The target was Ribonuclease VapC from Omnitrophica bacterium.

Target sequence: MIVLDTHVLIWLALIPGNLSKTASARISEESLAISAIAFLEIGHLLRKGRLKISATLTEFVNSLIETYEIEVIPLTPEIVEISIALLPEVNADPADRIIAASAIYLNAPLVTKDKNLRKAKIVSTVW

Starting nanobody (VHH), numbered sequentially rather than by an antibody scheme: DVQLQASGGGSVQAGGSLRLSCVASQNISDFFGVGWYRQVPGSQRERVALIFGDNIEYAGSVEGRFTISRDNAKNSIYLQMNNLKPEDSAVYYCRAVLTRAYWGQGTQVTVSS

All structures and binding effects here were computed, and would need experiments to confirm them.

## Candidate 1: I28L/F32L/T99M

In the binder's CDR1, Ile28 had no steady target contact, while Phe32 lay against target Ala55, Glu59 and Ser63. Thr99 in CDR3 touched target Glu59.

The candidate ranked better than the starting design and became the incumbent. Leu32 kept only the Ser63 contact, but Met99 reached target Asn62 as well as Glu59. Its backbone took over a hydrogen bond to Ser63 from binder Leu98, which now rested on Glu59. The longer methionine may have covered this helix more fully, although no replacement was tested separately.

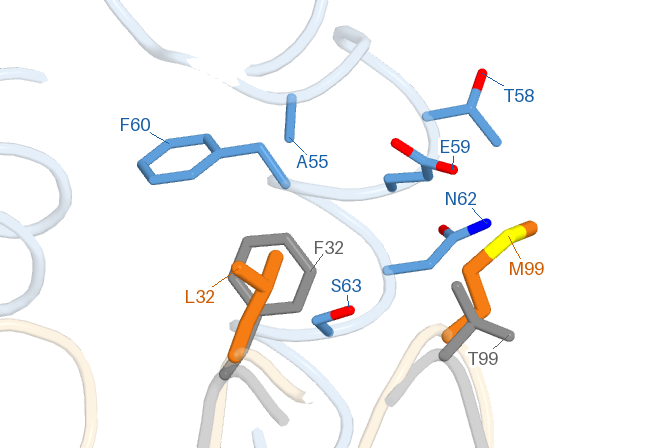
T99M and F32L near target Ala55, Glu59, Asn62 and Ser63, with old side chains gray, new ones orange and target residues blue. The close-ups each come from a single predicted structure, whose polar contacts are dashed; only those that persist from model to model count as bonds in the text.

## Candidate 2: D54S/V97L

Asp54 in CDR2 touched target Pro16, and Val97 in CDR3 sat against target Ser63 and Glu66.

Predicted binding was greatly reduced, and the nanobody could not be placed reliably, so the incumbent stayed. Leucine may have been too long for the space beside the helix, but the serine could also have contributed.

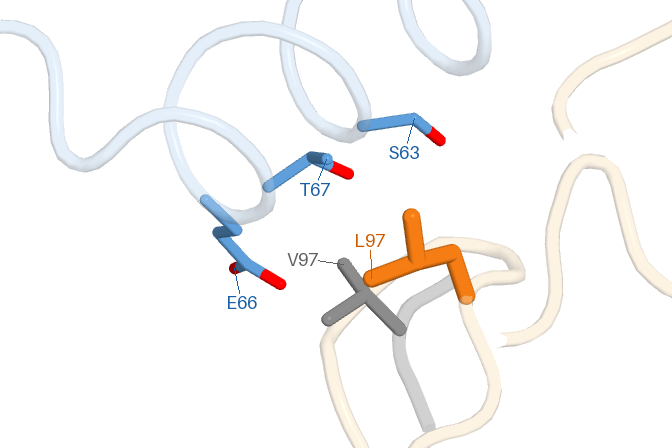
V97L beside target Ser63, Glu66 and Thr67.

## Candidate 3: N55L

Asn55 in CDR2 rested on target Pro16 and hydrogen-bonded to target Tyr68.

This single replacement ranked far worse than the incumbent and gave no dependable binding geometry. Leucine is close to asparagine in size but has no side-chain hydrogen-bonding groups, suggesting that this site favored a polar amide.

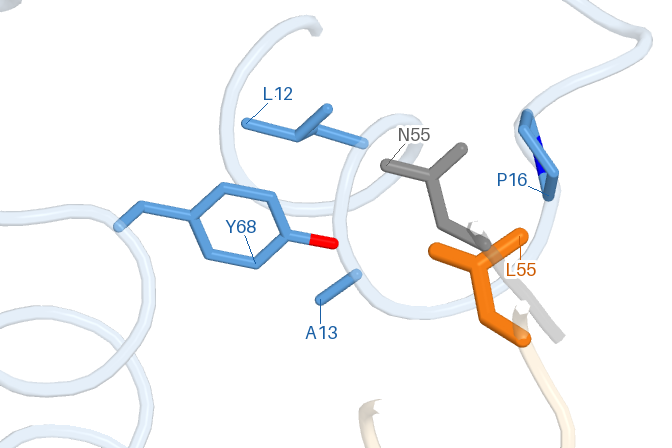
N55L with target Leu12, Ala13, Pro16 and Tyr68.

## Candidate 4: F52L/R95K/R100K

Phe52 in CDR2 was nestled among target Ala13, Phe60, Ser63, Leu64, Thr67 and Tyr68. In CDR3, Arg95 formed a salt bridge with target Glu66 and hydrogen bonds to the backbone of Glu66 and Thr67, while Arg100 only grazed Glu66.

The modelled interface deteriorated sharply, leaving the binder's position uncertain, and nothing was kept. Leucine probably filled the pocket less well than the ring, and lysine keeps arginine's charge without its broad hydrogen-bonding group. Either loss could have mattered.

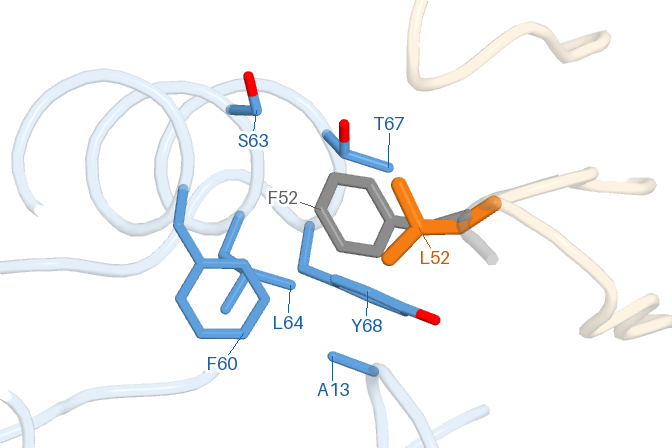
F52L among target Ala13, Phe60, Ser63, Leu64, Thr67 and Tyr68.

## Candidate 5: D54T/E57M

Both replacements fell in CDR2, where Asp54 touched target Pro16 and Glu57 lay against target Tyr68.

Predicted affinity was higher, and this became the incumbent. Thr54 only brushed target Leu14 and Pro16, whereas Met57 contacted target Ile27, Ser28 and Tyr68. Binder Asn55 gained a hydrogen bond to the backbone of target Leu12, and framework Arg47 lost one to the backbone of target Thr67. Removing negative charges beside a fairly nonpolar patch plausibly helped, though the credit belonged to the pair.

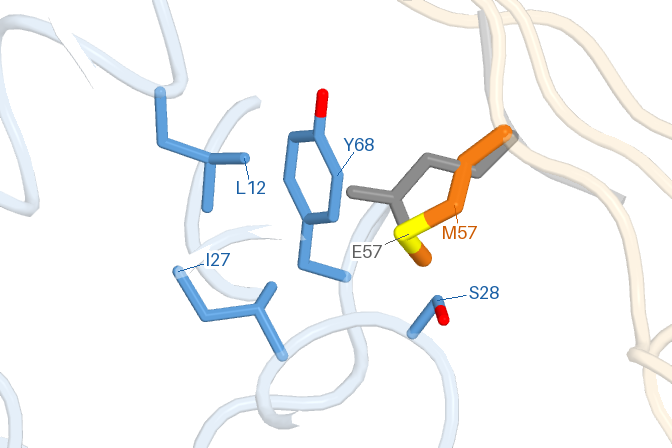
E57M near target Leu12, Ile27, Ser28 and Tyr68.

## Candidate 6: L32A/R95K/A101F

Leu32 in CDR1 touched target Ser63. In CDR3, Arg95 held its salt bridge and hydrogen bonds at target Glu66 and Thr67, and Ala101 sat against Glu66.

The combination was predicted to destabilize the complex severely and was dropped. No trustworthy arrangement emerged. Lysine at binder position 95 was a suspect shared with candidate 4, but lost packing at 32 or crowding by a ring at 101 was also plausible.

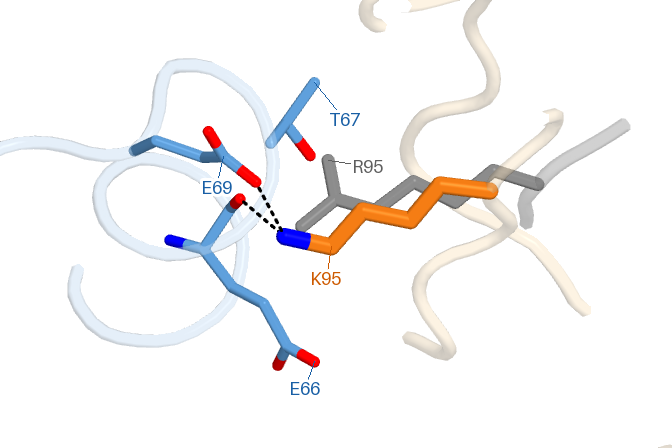
R95K beside target Glu66, Thr67 and Glu69.

## Candidate 7: L50F

Leu50 in CDR2 lay across target Thr67 and Tyr68.

With phenylalanine there, predicted affinity was much lower and the binding mode was unresolved, so leucine stayed. Both residues are hydrophobic, which pointed to shape: the larger, rigid ring probably did not fit against the end of the target helix.

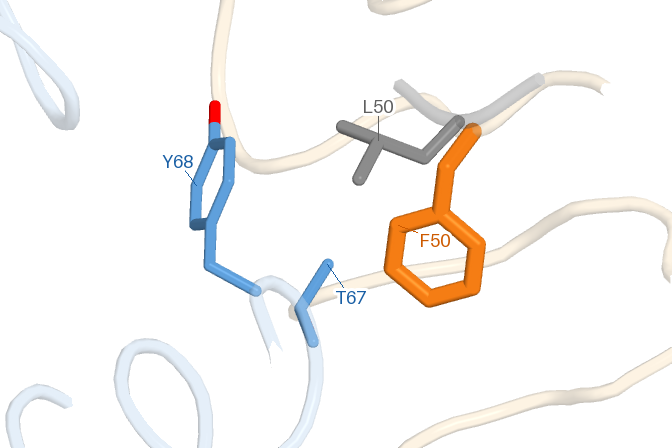
L50F laid onto the incumbent's pose, with target Thr67 and Tyr68.

## Candidate 8: F52R/V97A

Binder Phe52 occupied the pocket lined by target Ala13, Phe60, Leu64 and their neighbours. Binder Val97 touched target Ser63 and Glu66.

The pair ranked far worse than the incumbent, without a reliable model of the complex. Burying a charged arginine in a largely nonpolar pocket was likely costly, and trimming the valine may have added to the loss.

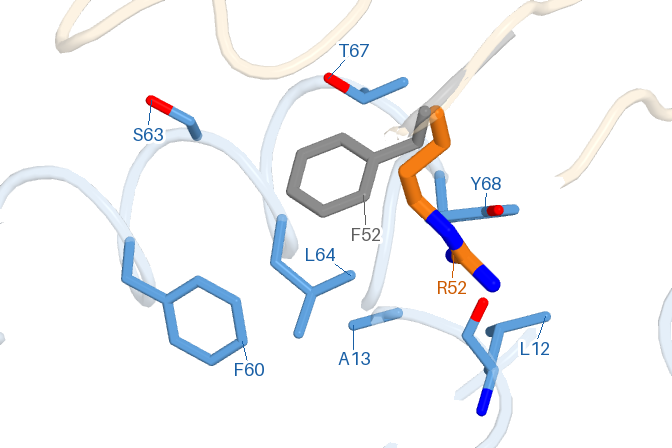
F52R overlaid on the incumbent's pose, among target residues including Ala13, Phe60, Leu64 and Tyr68.

## Candidate 9: G33N/N55G/M57I

Gly33 in CDR1 just reached target Thr67. In CDR2, Asn55 touched target Pro16 and hydrogen-bonded to target Tyr68 and the Leu12 backbone, while Met57 contacted target Ile27, Ser28 and Tyr68.

Predicted binding was reduced by a wide margin, and the incumbent stood. New contacts could not be assigned. Losing the Asn55 amide was a plausible cause, as in candidate 3, but added bulk at 33 or branching at 57 could not be excluded.

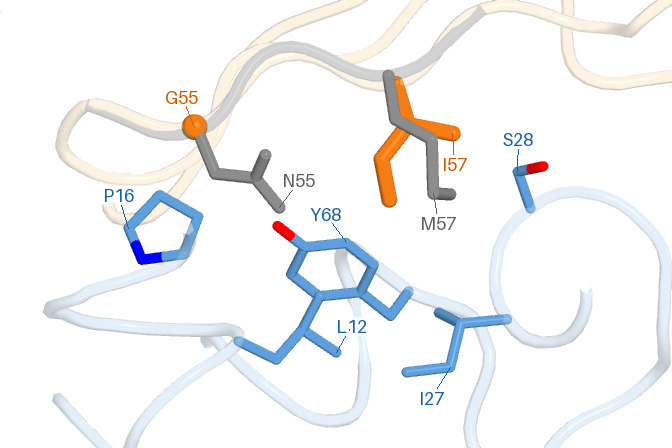
N55G and M57I on the incumbent's pose, with target Leu12, Pro16, Ile27, Ser28 and Tyr68.

## Candidate 10: G33E/F52W/R100K

Binder Gly33 and Arg100 made glancing contacts with target Thr67 and Glu66, respectively. Binder Phe52 filled its pocket between target Ala13 and the helix carrying Leu64 and Tyr68.

This candidate ranked far worse, had no well-defined placement and was set aside. Tryptophan may have overfilled the pocket, and glutamate would have brought bulk and negative charge toward an already acidic helix.

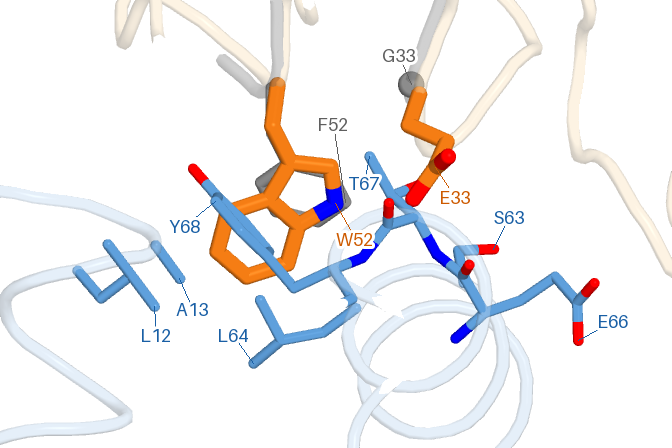
F52W and G33E laid onto the incumbent's pose, near target Ala13, Leu64, Glu66, Thr67 and Tyr68.

## Candidate 11: R95Y/M99S

In CDR3, Arg95 paired with target Glu66 and hydrogen-bonded to the backbone there and at Thr67. Met99 lay along target Glu59 and Asn62, with its backbone bonded to target Ser63.

The modelled interface deteriorated so far that its geometry was uncertain, and neither replacement was retained. Tyrosine cannot form the salt bridge and serine offers little packing surface, so both may have weakened the hold on the helix.

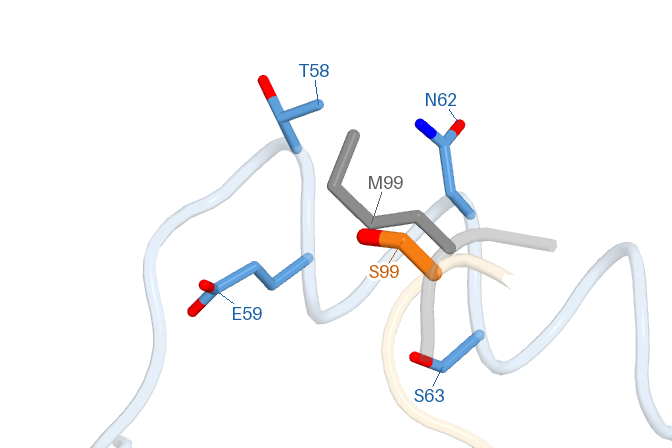
M99S beside target Thr58, Glu59, Asn62 and Ser63.

## Candidate 12: D30I/I56P/M99L

Neither Asp30 in CDR1 nor Ile56 in CDR2 touched the target consistently. Met99 in CDR3 contacted target Glu59, Asn62 and Ser63.

Predicted binding was essentially unchanged, so the incumbent remained. Ile30 and Pro56 also lacked steady contacts. Leu99 kept Glu59 and the backbone hydrogen bond to Ser63, and traded Asn62 for target Thr58. Leucine seemed a workable substitute, although opposing effects among the replacements could have cancelled.

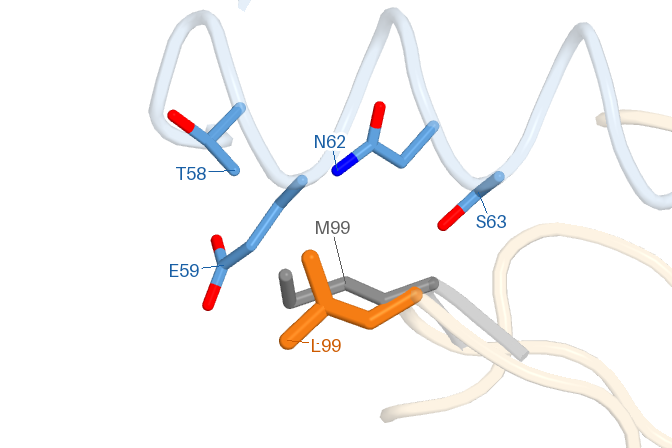
M99L beside target Thr58, Glu59, Asn62 and Ser63.

## Candidate 13: I56P

Binder Ile56, which had no lasting target contact, sat between the contacting CDR2 residues Asn55 and Met57.

Proline alone was predicted to stabilize the complex, giving a new incumbent. It made no steady contact itself, but its neighbours' contacts shifted. Asn55 moved its hydrogen bond from the backbone of target Leu12 to that of Ala13 and lost the one to target Tyr68, while Met57 left target Ile27.

These contacts did not explain the gain; proline may have stiffened the loop in a suitable shape. The comparison also suggested that D30I and M99L together had offset its benefit in candidate 12.

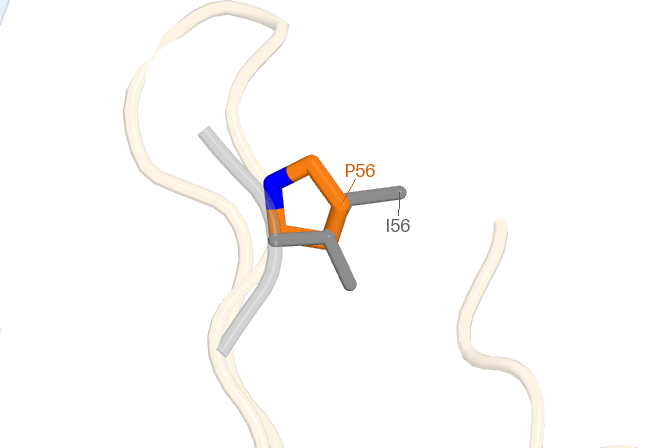
I56P, with no target residue close enough to be drawn.

## Candidate 14: V97A

Val97 in CDR3 rested against target Ser63 and Glu66.

Alanine ranked worse, and valine was kept. Ala97 touched target Glu66 and Thr67, while binder Arg95 and Ala101 lost their packing against Glu66. Backbone hydrogen bonding to Ser63 passed from binder Met99 to Leu98, and Met99 picked up target Thr58. Valine's bulk probably helped seat the whole loop. The drop was milder than in candidate 8, hinting that F52R had done much of the damage there.

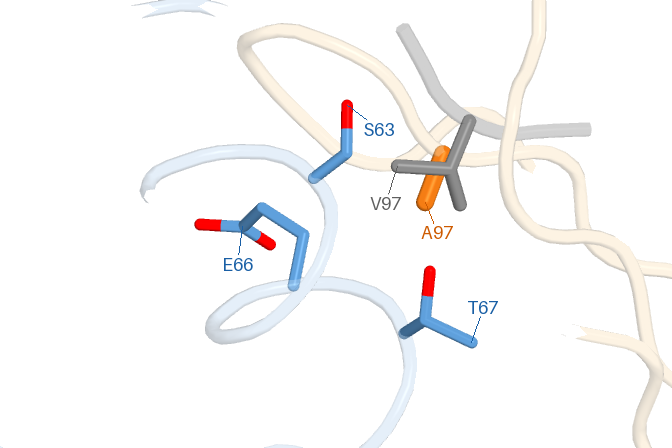
V97A with target Ser63, Glu66 and Thr67.

## Candidate 15: L32D/G33D/N55G

In CDR1, Leu32 touched target Ser63 and Gly33 skimmed target Thr67. Asn55 in CDR2 rested on target Pro16 and hydrogen-bonded to the backbone of target Ala13.

Predicted affinity was far lower than the incumbent's, with no credible placement. The aspartates may have been repelled by the target helix's glutamates, and glycine removed the amide at 55, but these effects could not be separated.

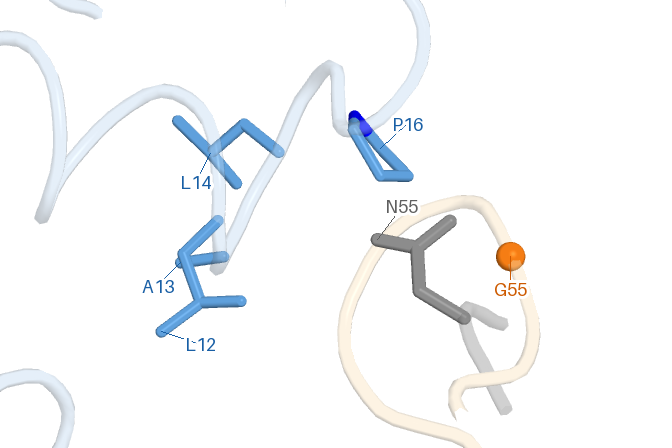
N55G near target Leu12, Ala13, Leu14 and Pro16.

## Candidate 16: G33R

Gly33 in CDR1 made only faint contact with target Thr67.

Arginine was predicted to destabilize the complex greatly, leaving its structure in doubt, and the incumbent held. A positive charge might have suited the acidic helix, so lack of room was the likelier problem. That also fitted the candidates carrying asparagine, glutamate or aspartate here, though those had other replacements too.

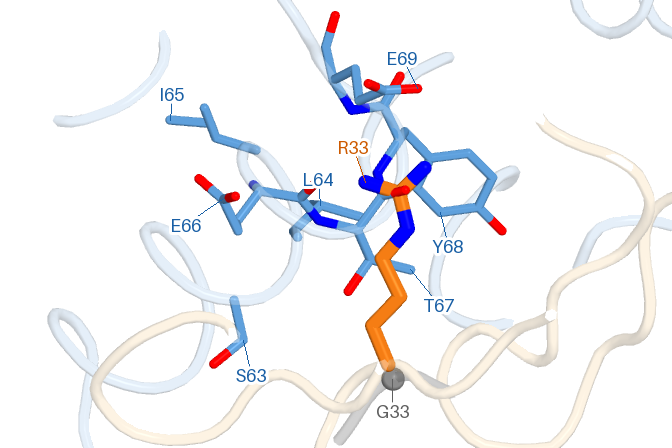
G33R overlaid on the incumbent's pose, beside target Ser63 through Glu69.

## The resulting design

Candidate 13 was the best overall and ranked far better than the start, with a confidently modelled interface. It carried I28L/F32L/D54T/I56P/E57M/T99M.

Final sequence: DVQLQASGGGSVQAGGSLRLSCVASQNLSDFLGVGWYRQVPGSQRERVALIFGTNPMYAGSVEGRFTISRDNAKNSIYLQMNNLKPEDSAVYYCRAVLMRAYWGQGTQVTVSS

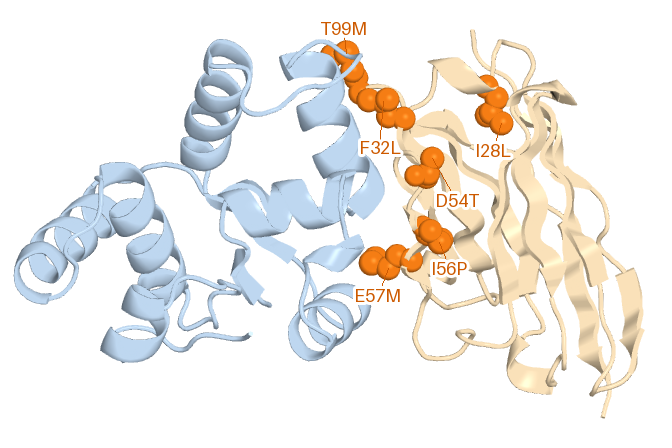
The whole final complex, with the target pale blue, the binder pale orange and side chains that differ from the start as orange spheres.

## What the target wanted from a binder

The predictions favored a close-fitting hydrophobic centre in CDR2: Phe52 in the pocket around target Ala13, Phe60, Leu64 and Tyr68, and Leu50 over target Thr67 and Tyr68. Beside it, they favored a hydrogen-bonding asparagine at binder position 55 and proline at 56. Uncharged Thr54 and Met57 were favored as a pair over the original acids.

Along the target's acidic helix, the preferred models paired binder Arg95 with target Glu66, and framework Arg47 and Tyr37 with target Glu69 just beyond it. Arg95 was never replaced alone, and the framework residues were never varied. Packing came from valine at binder position 97, alanine at 101, leucines at 32 and 98, and a long nonpolar side chain at 99.

The clearest things to avoid, from single replacements in the binder, were a bulky residue in place of Gly33, an aromatic ring at 50, a nonpolar substitute for Asn55 and, less severely, a smaller side chain at 97. Every candidate that replaced Phe52 or Arg95 also ranked far worse, so the predictions favored keeping both, although that evidence came only from combinations.